# Mutating a minibinder against ArsR

The target is the archaeal DNA-binding transcriptional repressor ArsR.

Target sequence: MNKISNKKNSKKKVPNNIHSPHKCLEVLGNEVRISIIQLLMKEELTVLEICKKLNKEQSLISHSLKQLRECSFVDYKKQGKQNVYYLKSKIFHDKNKTLIEMFIEHSNKYCKNKK

Starting binder sequence: SDEEREIAARRERLLQRFLAKLAEIQRAVIERQRRERAAAGPAELPALVRAQKAELIRVKIRHAHLIGRMLRILERLGQGDAEEQAEELIETAQ

Folding the sequences together gives this model.
Amino acid sequence: MNKISNKKNSKKKVPNNIHSPHKCLEVLGNEVRISIIQLLMKEELTVLEICKKLNKEQSLISHSLKQLRECSFVDYKKQGKQNVYYLKSKIFHDKNKTLIEMFIEHSNKYCKNKK
Amino acid sequence: SDEEREIAARRERLLQRFLAKLAEIQRAVIERQRRERAAAGPAELPALVRAQKAELIRVKIRHAHLIGRMLRILERLGQGDAEEQAEELIETAQ
Repeated sequence: MNKISNKKNSKKKVPNNIHSPHKCLEVLGNEVRISIIQLLMKEELTVLEICKKLNKEQSLISHSLKQLRECSFVDYKKQGKQNVYYLKSKIFHDKNKTLIEMFIEHSNKYCKNKK
Repeated sequence: SDEEREIAARRERLLQRFLAKLAEIQRAVIERQRRERAAAGPAELPALVRAQKAELIRVKIRHAHLIGRMLRILERLGQGDAEEQAEELIETAQ
């Protein structure tokens, strides 16, 4: 086995690619998606509001939000005809846990609910 | 193939070493911040807490960017100098 530490990995076997820990790390480690997260730390926003604040096209922002939502980092609530996005994850805000600790807890919650 | 499995295992070892280093750095910041709060007087504390929150968020955001860089390097593992680049990032990360 190739693991250097005896850490009981919270990662589950990934039957499909949507639940891969590497996939969710990739989603988190992107400039546009990080910028979206930073905006949502301050306020809840619609897609159009995010586009204006970041000066980015709606297709890019919508795709980025979909990726973030698939990994449970963001979600939305309906407000009339529009979806208002907010942070679902506290991965950057916790003052007592590292980013990696929060990511592991996030992954465990997501995988355990599936199996 | 055996080569593909070996590259995947090496990628995972490098990624886990990198993530562990980032966690170590952040834990040191968190522990330092706890000591600062314990030493602060009541008048200083609200401003200190606000500054500490902003500092930790900045560190976590920087580390998220570094994770993205590492993942892109690890995609090329087995080609060129990707392993040397990964080791350099592990060594120099702050």

Every structure and outcome here is a computed prediction, and none is a laboratory measurement.

## Design 1: Q26D

Problem: In the binder's first helix, Q26 rests against the target's T98 and L99 and hydrogen-bonds to the L99 backbone. Is Q26D expected to enhance or reduce affinity?

Solution: It is expected to reduce it, so the starting binder remains the running best. D26 touches and hydrogen-bonds to T98 but loses L99, and the binder shifts. The shorter, charged side chain may be a poor fit against this target loop.

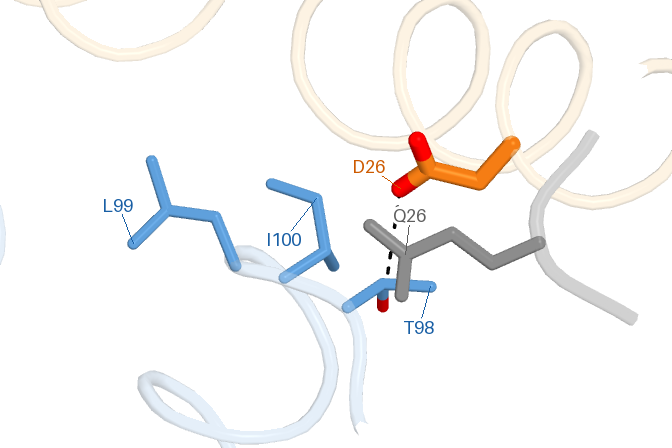
Q26D beside the target's T98, L99 and I100, with the old side chain gray, the new one orange and target residues blue. In every panel, a dashed line is a polar contact in that particular model; only those that persist from model to model count as bonds in the text.

## Design 2: R17D

Problem: R17, in the binder's first helix, has no steady contact with the target. Is the predicted effect of R17D on affinity positive, negative or null?

Solution: Strongly negative, and R17 stays. D17 makes no steady contact either, so the interface does not explain the loss. The charge reversal, or aspartate's low preference for helices, might unsettle the binder itself.

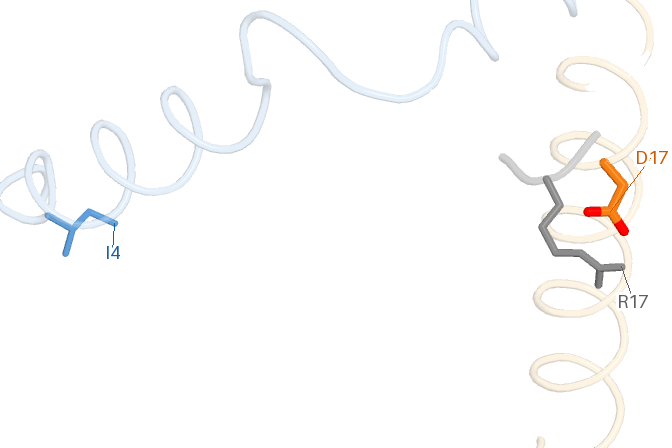
R17D, shown with the target's I4.

## Design 3: L71D

Problem: L71, in the binder's second helix, lies against the target's L25 and E26. Suppose someone swaps in L71D. Is that a predicted upgrade for binding?

Solution: No, it is a large predicted downgrade, and L71 is kept. D71 loses the target's L25 and sits close to its E26. Trading a hydrophobic contact for neighboring negative charges probably accounts for the drop.

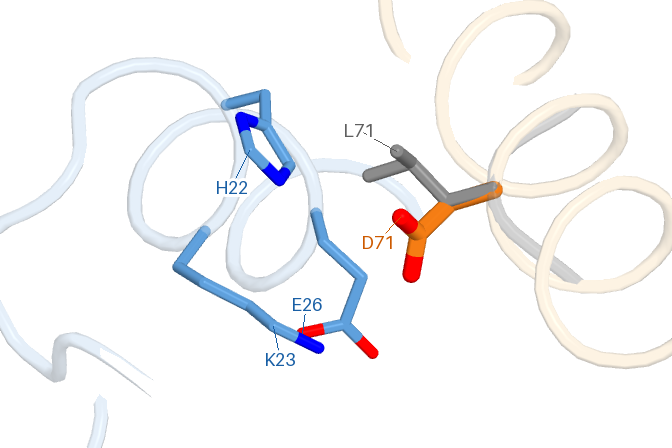
L71D near the target's H22, K23 and E26, with the old binder laid onto the new pose.

## Design 4: K60N

Problem: K60, in the binder's second helix, touches the target's F92, T98 and L99 and hydrogen-bonds to the backbone of D94 and K97. Is K60N expected to enhance or reduce affinity?

Solution: It is expected to do neither, so the running best is unchanged. N60 gives up those backbone bonds, keeps the target's L99 and hydrogen-bonds to its Q38. The binder resettles, with its first helix gaining contact at the target's L25, and the gains may offset the losses.

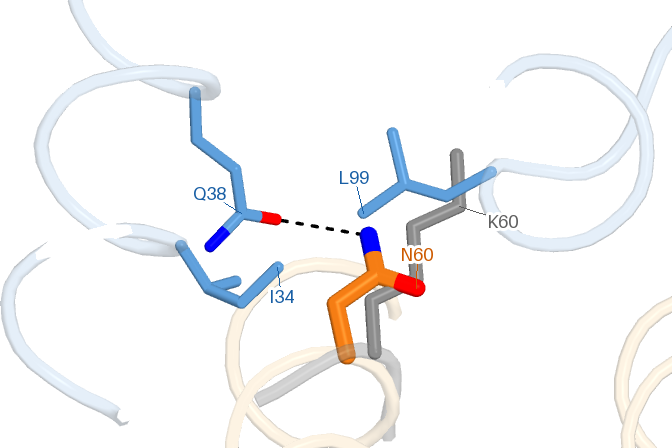
K60N with the target's I34, Q38 and L99, the old binder superposed on the new pose.

## Design 5: A23L

Problem: A23, in the binder's first helix, sits against the target's T98. Is the modelled effect of A23L on affinity positive, negative or null?

Solution: Negative, so the mutation is dropped. L23 reaches the target's I100 and E101 as well as T98, but broader contact need not mean a better fit. Leucine may crowd a spot where the helix passes close to the target.

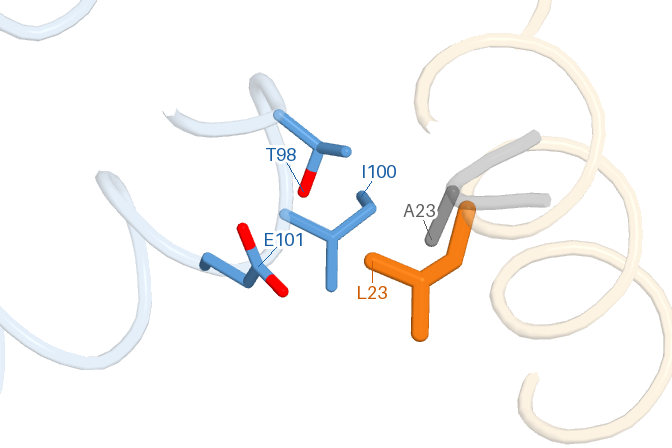
A23L beside the target's T98, I100 and E101.

## Design 6: A23G

Problem: Suppose the same binder alanine, resting on the target's T98, undergoes A23G. Is that a predicted upgrade for binding?

Solution: No, the prediction is more of a wash, and A23 stays. G23 only grazes T98. Together with the leucine result, this suggests that staying small matters more here than the contact alanine's methyl group provides.

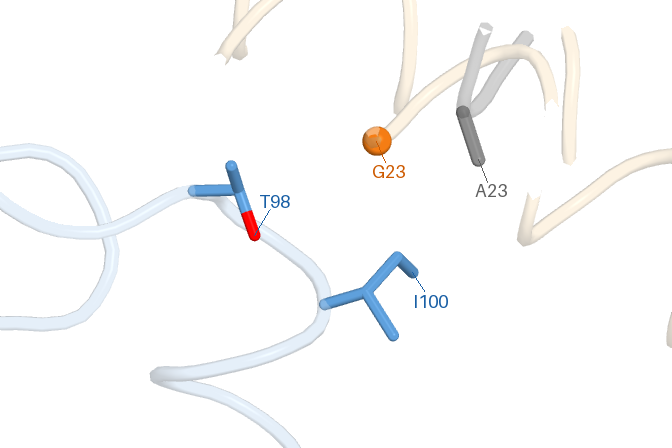
A23G beside the target's T98 and I100.

## Design 7: I67W

Problem: I67, in the binder's second helix, leans on the target's L25. Is I67W expected to enhance or reduce affinity?

Solution: It is expected to reduce it sharply, and I67 is retained. W67 keeps L25 and adds the target's L99, I100 and F103, while binder E12 loses its hydrogen bond to the target's H22. These hydrophobic neighbors suit tryptophan chemically, but its large, rigid ring may be too bulky to let the helices seat well.

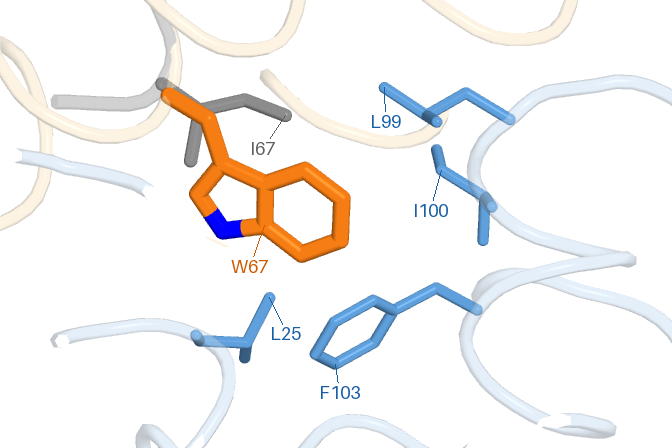
I67W among the target's L25, L99, I100 and F103.

## Design 8: R27N

Problem: R27, in the binder's first helix, touches the target's T98 and forms a salt bridge with its E101. Is the predicted effect of R27N on affinity positive, negative or null?

Solution: Strongly negative, so R27 remains. N27 scarcely reaches T98, and the salt bridge disappears. Asparagine has neither arginine's length nor its positive charge, and both are probably useful for pairing with E101.

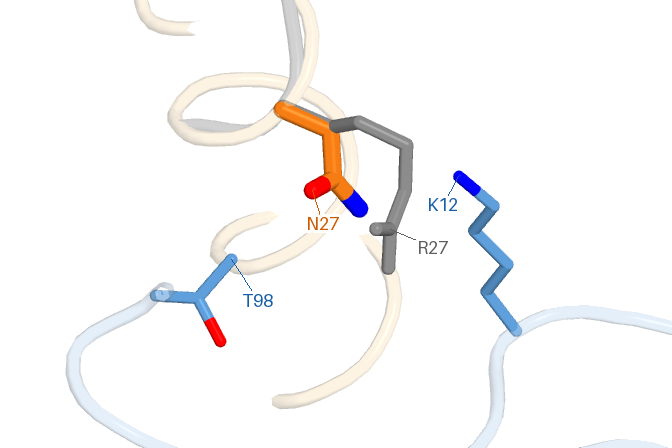
R27N with the target's K12 and T98, the old binder overlaid on the new pose.

## Design 9: Q26G

Problem: Binder Q26 still contacts the target's T98 and L99, with a hydrogen bond to the L99 backbone. Suppose someone swaps in Q26G. Is that a predicted upgrade for binding?

Solution: Yes, it is a predicted upgrade, and this design becomes the running best. G26 only brushes T98. The binder moves, and its E12 and L56 let go of the target's H22 and K95, respectively. Lost contacts do not explain a gain, but having no side chain here may let the helix settle more comfortably against the target loop than glutamine or aspartate allows.

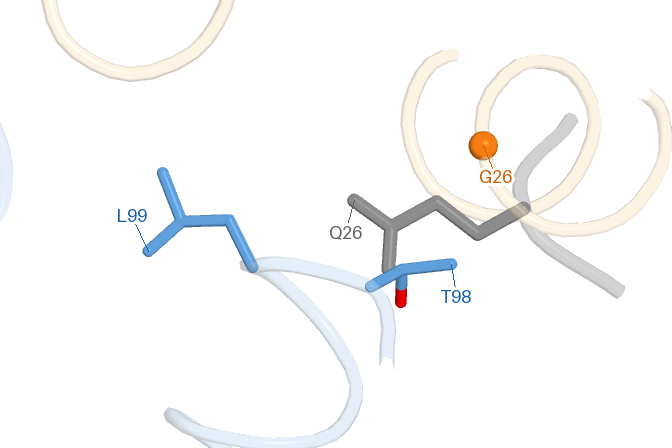
Q26G beside the target's T98 and L99.

## Design 10: K60E

Problem: In the running best, which now carries Q26G, binder K60 hydrogen-bonds to the target's K97 backbone and touches T98 and M102. Is K60E expected to enhance or reduce affinity?

Solution: It is expected to reduce it greatly, so K60 stays. The binder repositions, with E60 touching the target's L99 and hydrogen-bonding to its Q38. Asparagine made similar contacts without a penalty, though in the starting binder. That points to negative charge as the likely problem, near backbone carbonyls that can accept bonds from lysine.

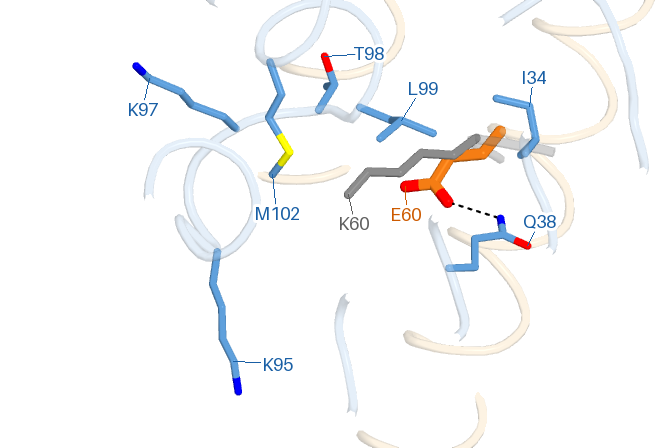
K60E among target residues including Q38, K97, T98, L99 and M102.

## Design 11: I30M

Problem: I30, in the binder's first helix, nestles against the target's N96, K97 and T98. Is the computed effect of I30M on affinity positive, negative or null?

Solution: Strongly negative, and the mutation is discarded. M30 touches the same residues, but binder R27 loses its salt bridge to the target's E101. Flexible methionine may brace the loop less well than branched isoleucine, disturbing the neighboring charge pair.

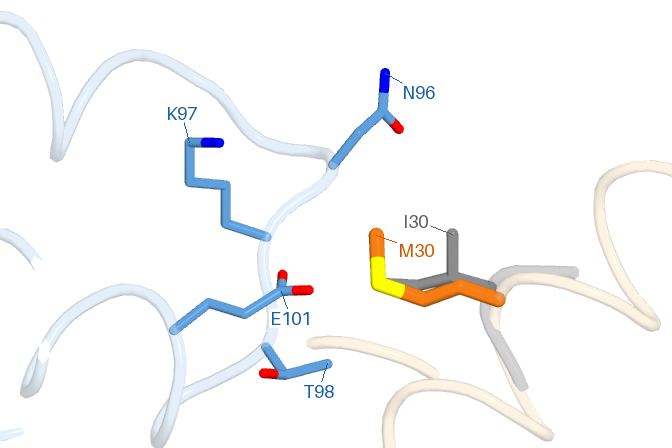
I30M with the target's N96, K97, T98 and E101.

## Design 12: E12Y

Problem: E12, in the binder's first helix, has no steady target contact in the running best. Suppose someone swaps in E12Y. Is that a predicted upgrade for binding?

Solution: No, predicted binding is about the same, and E12 stays. Y12 finds no steady partner either, so its aromatic ring apparently has nothing to contribute here.

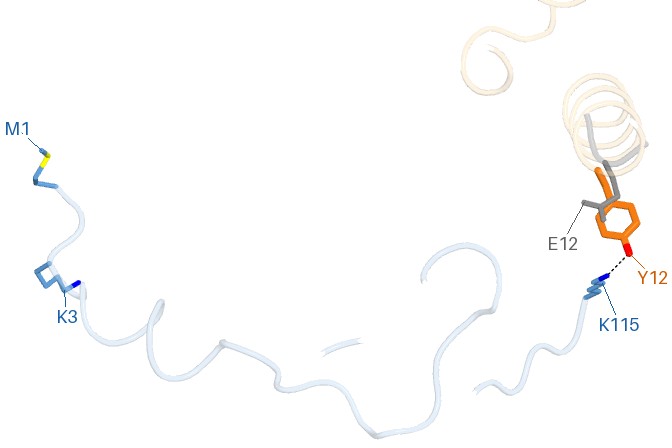
E12Y, shown with the target's M1, K3 and K115.

## Design 13: Q16K

Problem: Q16, also in the binder's first helix, makes no lasting contact with the target. Is Q16K expected to enhance or reduce affinity?

Solution: It is expected to do neither, and the running best stands. K16 likewise stays clear of the target. Both residues are polar and comfortable in helices, which may make them interchangeable here.

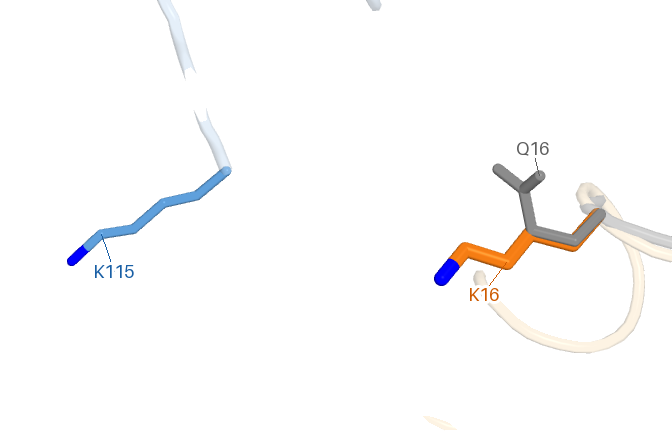
Q16K, shown with the target's K115.

## Design 14: P42G

Problem: P42, at the start of the binder's second helix, lies away from the target. Is the predicted effect of P42G on affinity positive, negative or null?

Solution: Positive, and the new running best carries Q26G+P42G. G42 does not touch the target, but contacts appear farther along its helix. Binder L56 regains the target's K95, K60 again bonds to the D94 backbone, and I61 meets I34. Replacing rigid proline with flexible glycine may let this helix seat better, an indirect effect.

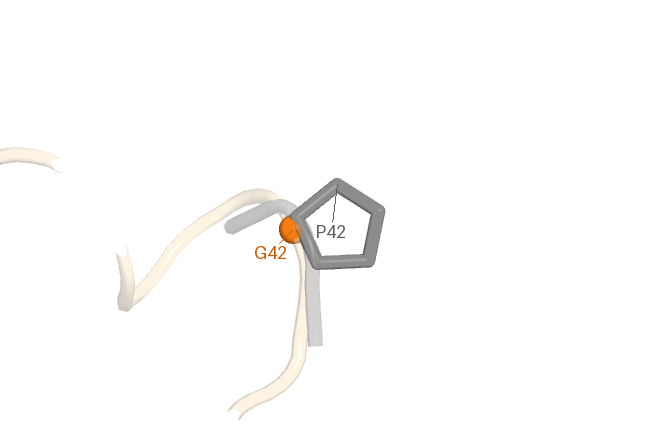
P42G with the old binder laid onto the new pose and no target residue close enough to draw.

## Design 15: L19E

Problem: In the running best, L19 of the binder's first helix presses against the target's L25 and I100. Suppose someone swaps in L19E. Is that a predicted upgrade for binding?

Solution: No, it is a steep predicted downgrade, so L19 is kept. E19 still touches I100 and hydrogen-bonds to the target's H22, but loses L25. Binder A64 also parts from the target's F92. The new bond probably cannot repay the cost of putting a charge on a hydrophobic patch.

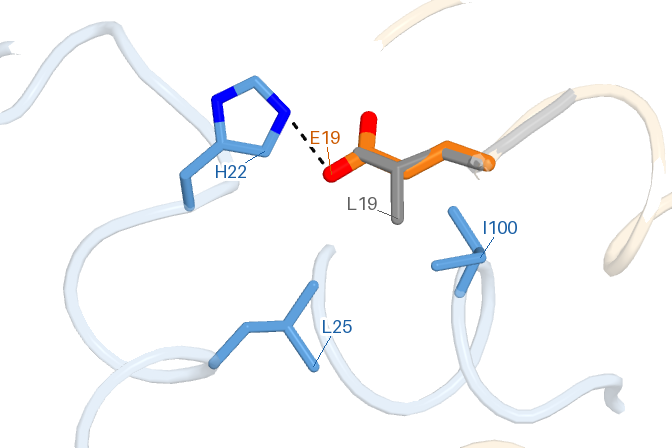
L19E near the target's H22, L25 and I100, the old binder superposed on the new pose.

## Design 16: G26A

Problem: Binder G26 makes only glancing contact with the target's T98. Is G26A expected to enhance or reduce affinity?

Solution: It is expected to reduce it sharply, and G26 stays. A26 rests more fully on T98, while binder L56 loses the target's K95 and K60 loses its bond to the D94 backbone. Alanine normally suits a helix better than glycine does, but in this pose even a methyl group may hold the target loop too far away.

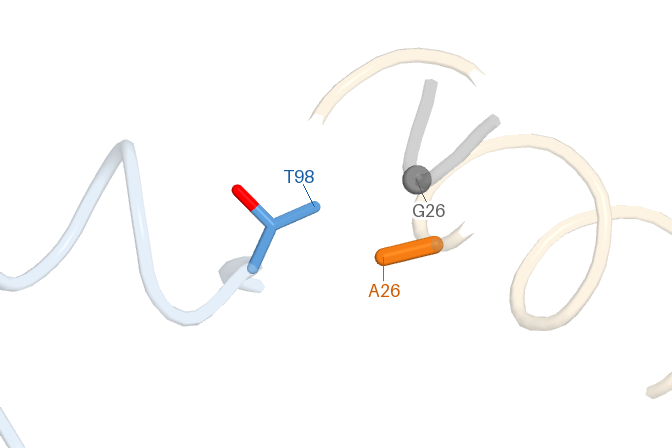
G26A beside the target's T98.

## Design 17: L15D

Problem: L15, in the binder's first helix, lies against the target's L25 in the running best. Is the modelled effect of L15D on affinity positive, negative or null?

Solution: Strongly negative, so L15 remains. D15 leaves L25 and just skims the target's H22. In the second helix, binder K60, A64 and H65 lose the target's T98, F92 and E31, respectively. A short, charged side chain probably cannot cover L25, and losing that support may loosen the wider interface.

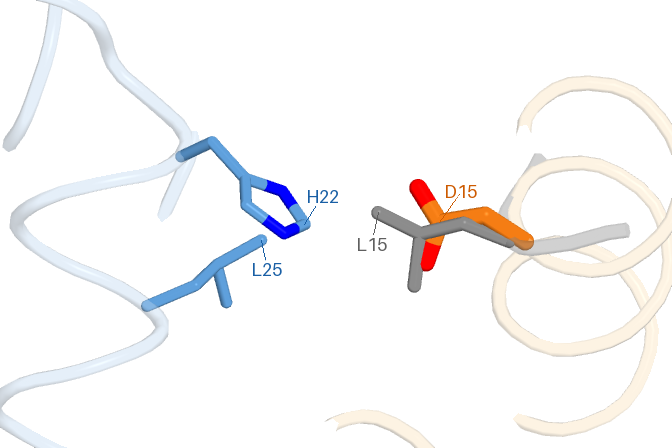
L15D near the target's H22 and L25.

## Design 18: I67V

Problem: Binder I67 still rests on the target's L25. Suppose someone swaps in I67V. Is that a predicted upgrade for binding?

Solution: No, it is a predicted downgrade, and I67 stays. V67 still touches L25, but with one carbon fewer it may fill the space less completely. Since tryptophan also fared worse, the site seems to prefer a side chain of about isoleucine's size.

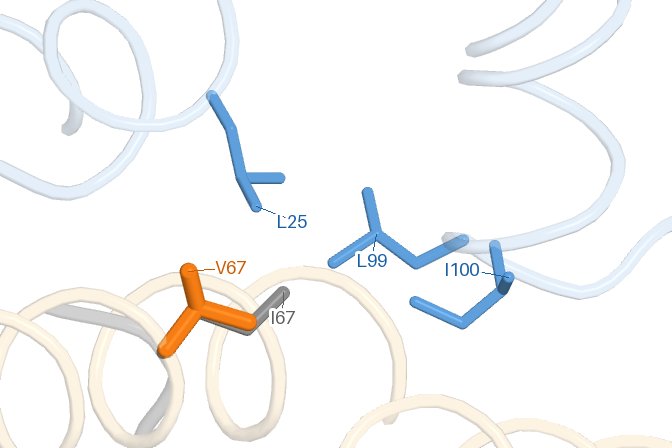
I67V with the target's L25, L99 and I100.

## The final binder

The best design overall is Q26G+P42G. It is predicted to bind far better than the starting binder, and its interface is modelled with confidence.

Final binder sequence: SDEEREIAARRERLLQRFLAKLAEIGRAVIERQRRERAAAGGAELPALVRAQKAELIRVKIRHAHLIGRMLRILERLGQGDAEEQAEELIETAQ

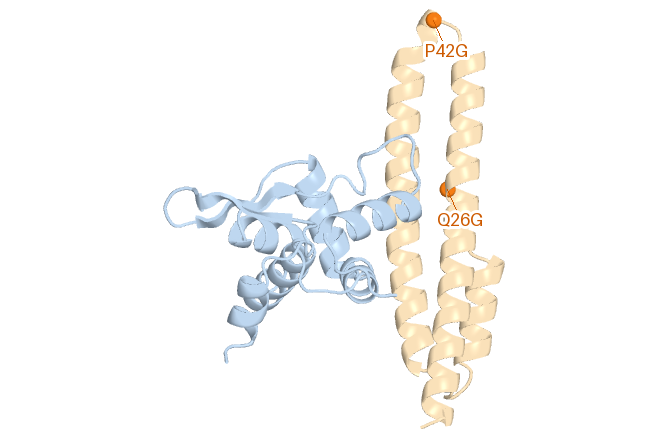
The whole final complex, with the target pale blue, the binder pale orange and the side chains that differ from the start as orange spheres.

## What this target wants from a binder

The predictions favor medium-sized hydrophobic side chains around the target's L25 and I100, supplied by binder L15, L19, L22 and I67, with L71 nearby against the target's E26. They disfavor acidic residues at 15, 19 and 71, and both tryptophan and valine at 67.

Along the target's stretch from D94 to E101, they favor a close fit: a small residue at binder position 23, glycine at 26 and isoleucine at 30. Added bulk at 23 or 26 lowers predicted affinity even when it adds contact. Binder R27 supplies a long, positive partner for the target's E101, and K60 bonds to the backbone of its D94 and K97. At 60, asparagine is tolerated in the starting binder, whereas glutamate fares poorly alongside G26.

Binder L56, I57, I61, A64 and H65 complete the modelled interface against the target's K95, M41, Q38, I34, F92 and E31, though no design tests replacements for them. Away from the interface, the predictions tolerate the mutations tried at binder positions 12 and 16, disfavor aspartate at 17, and favor glycine over proline at 42.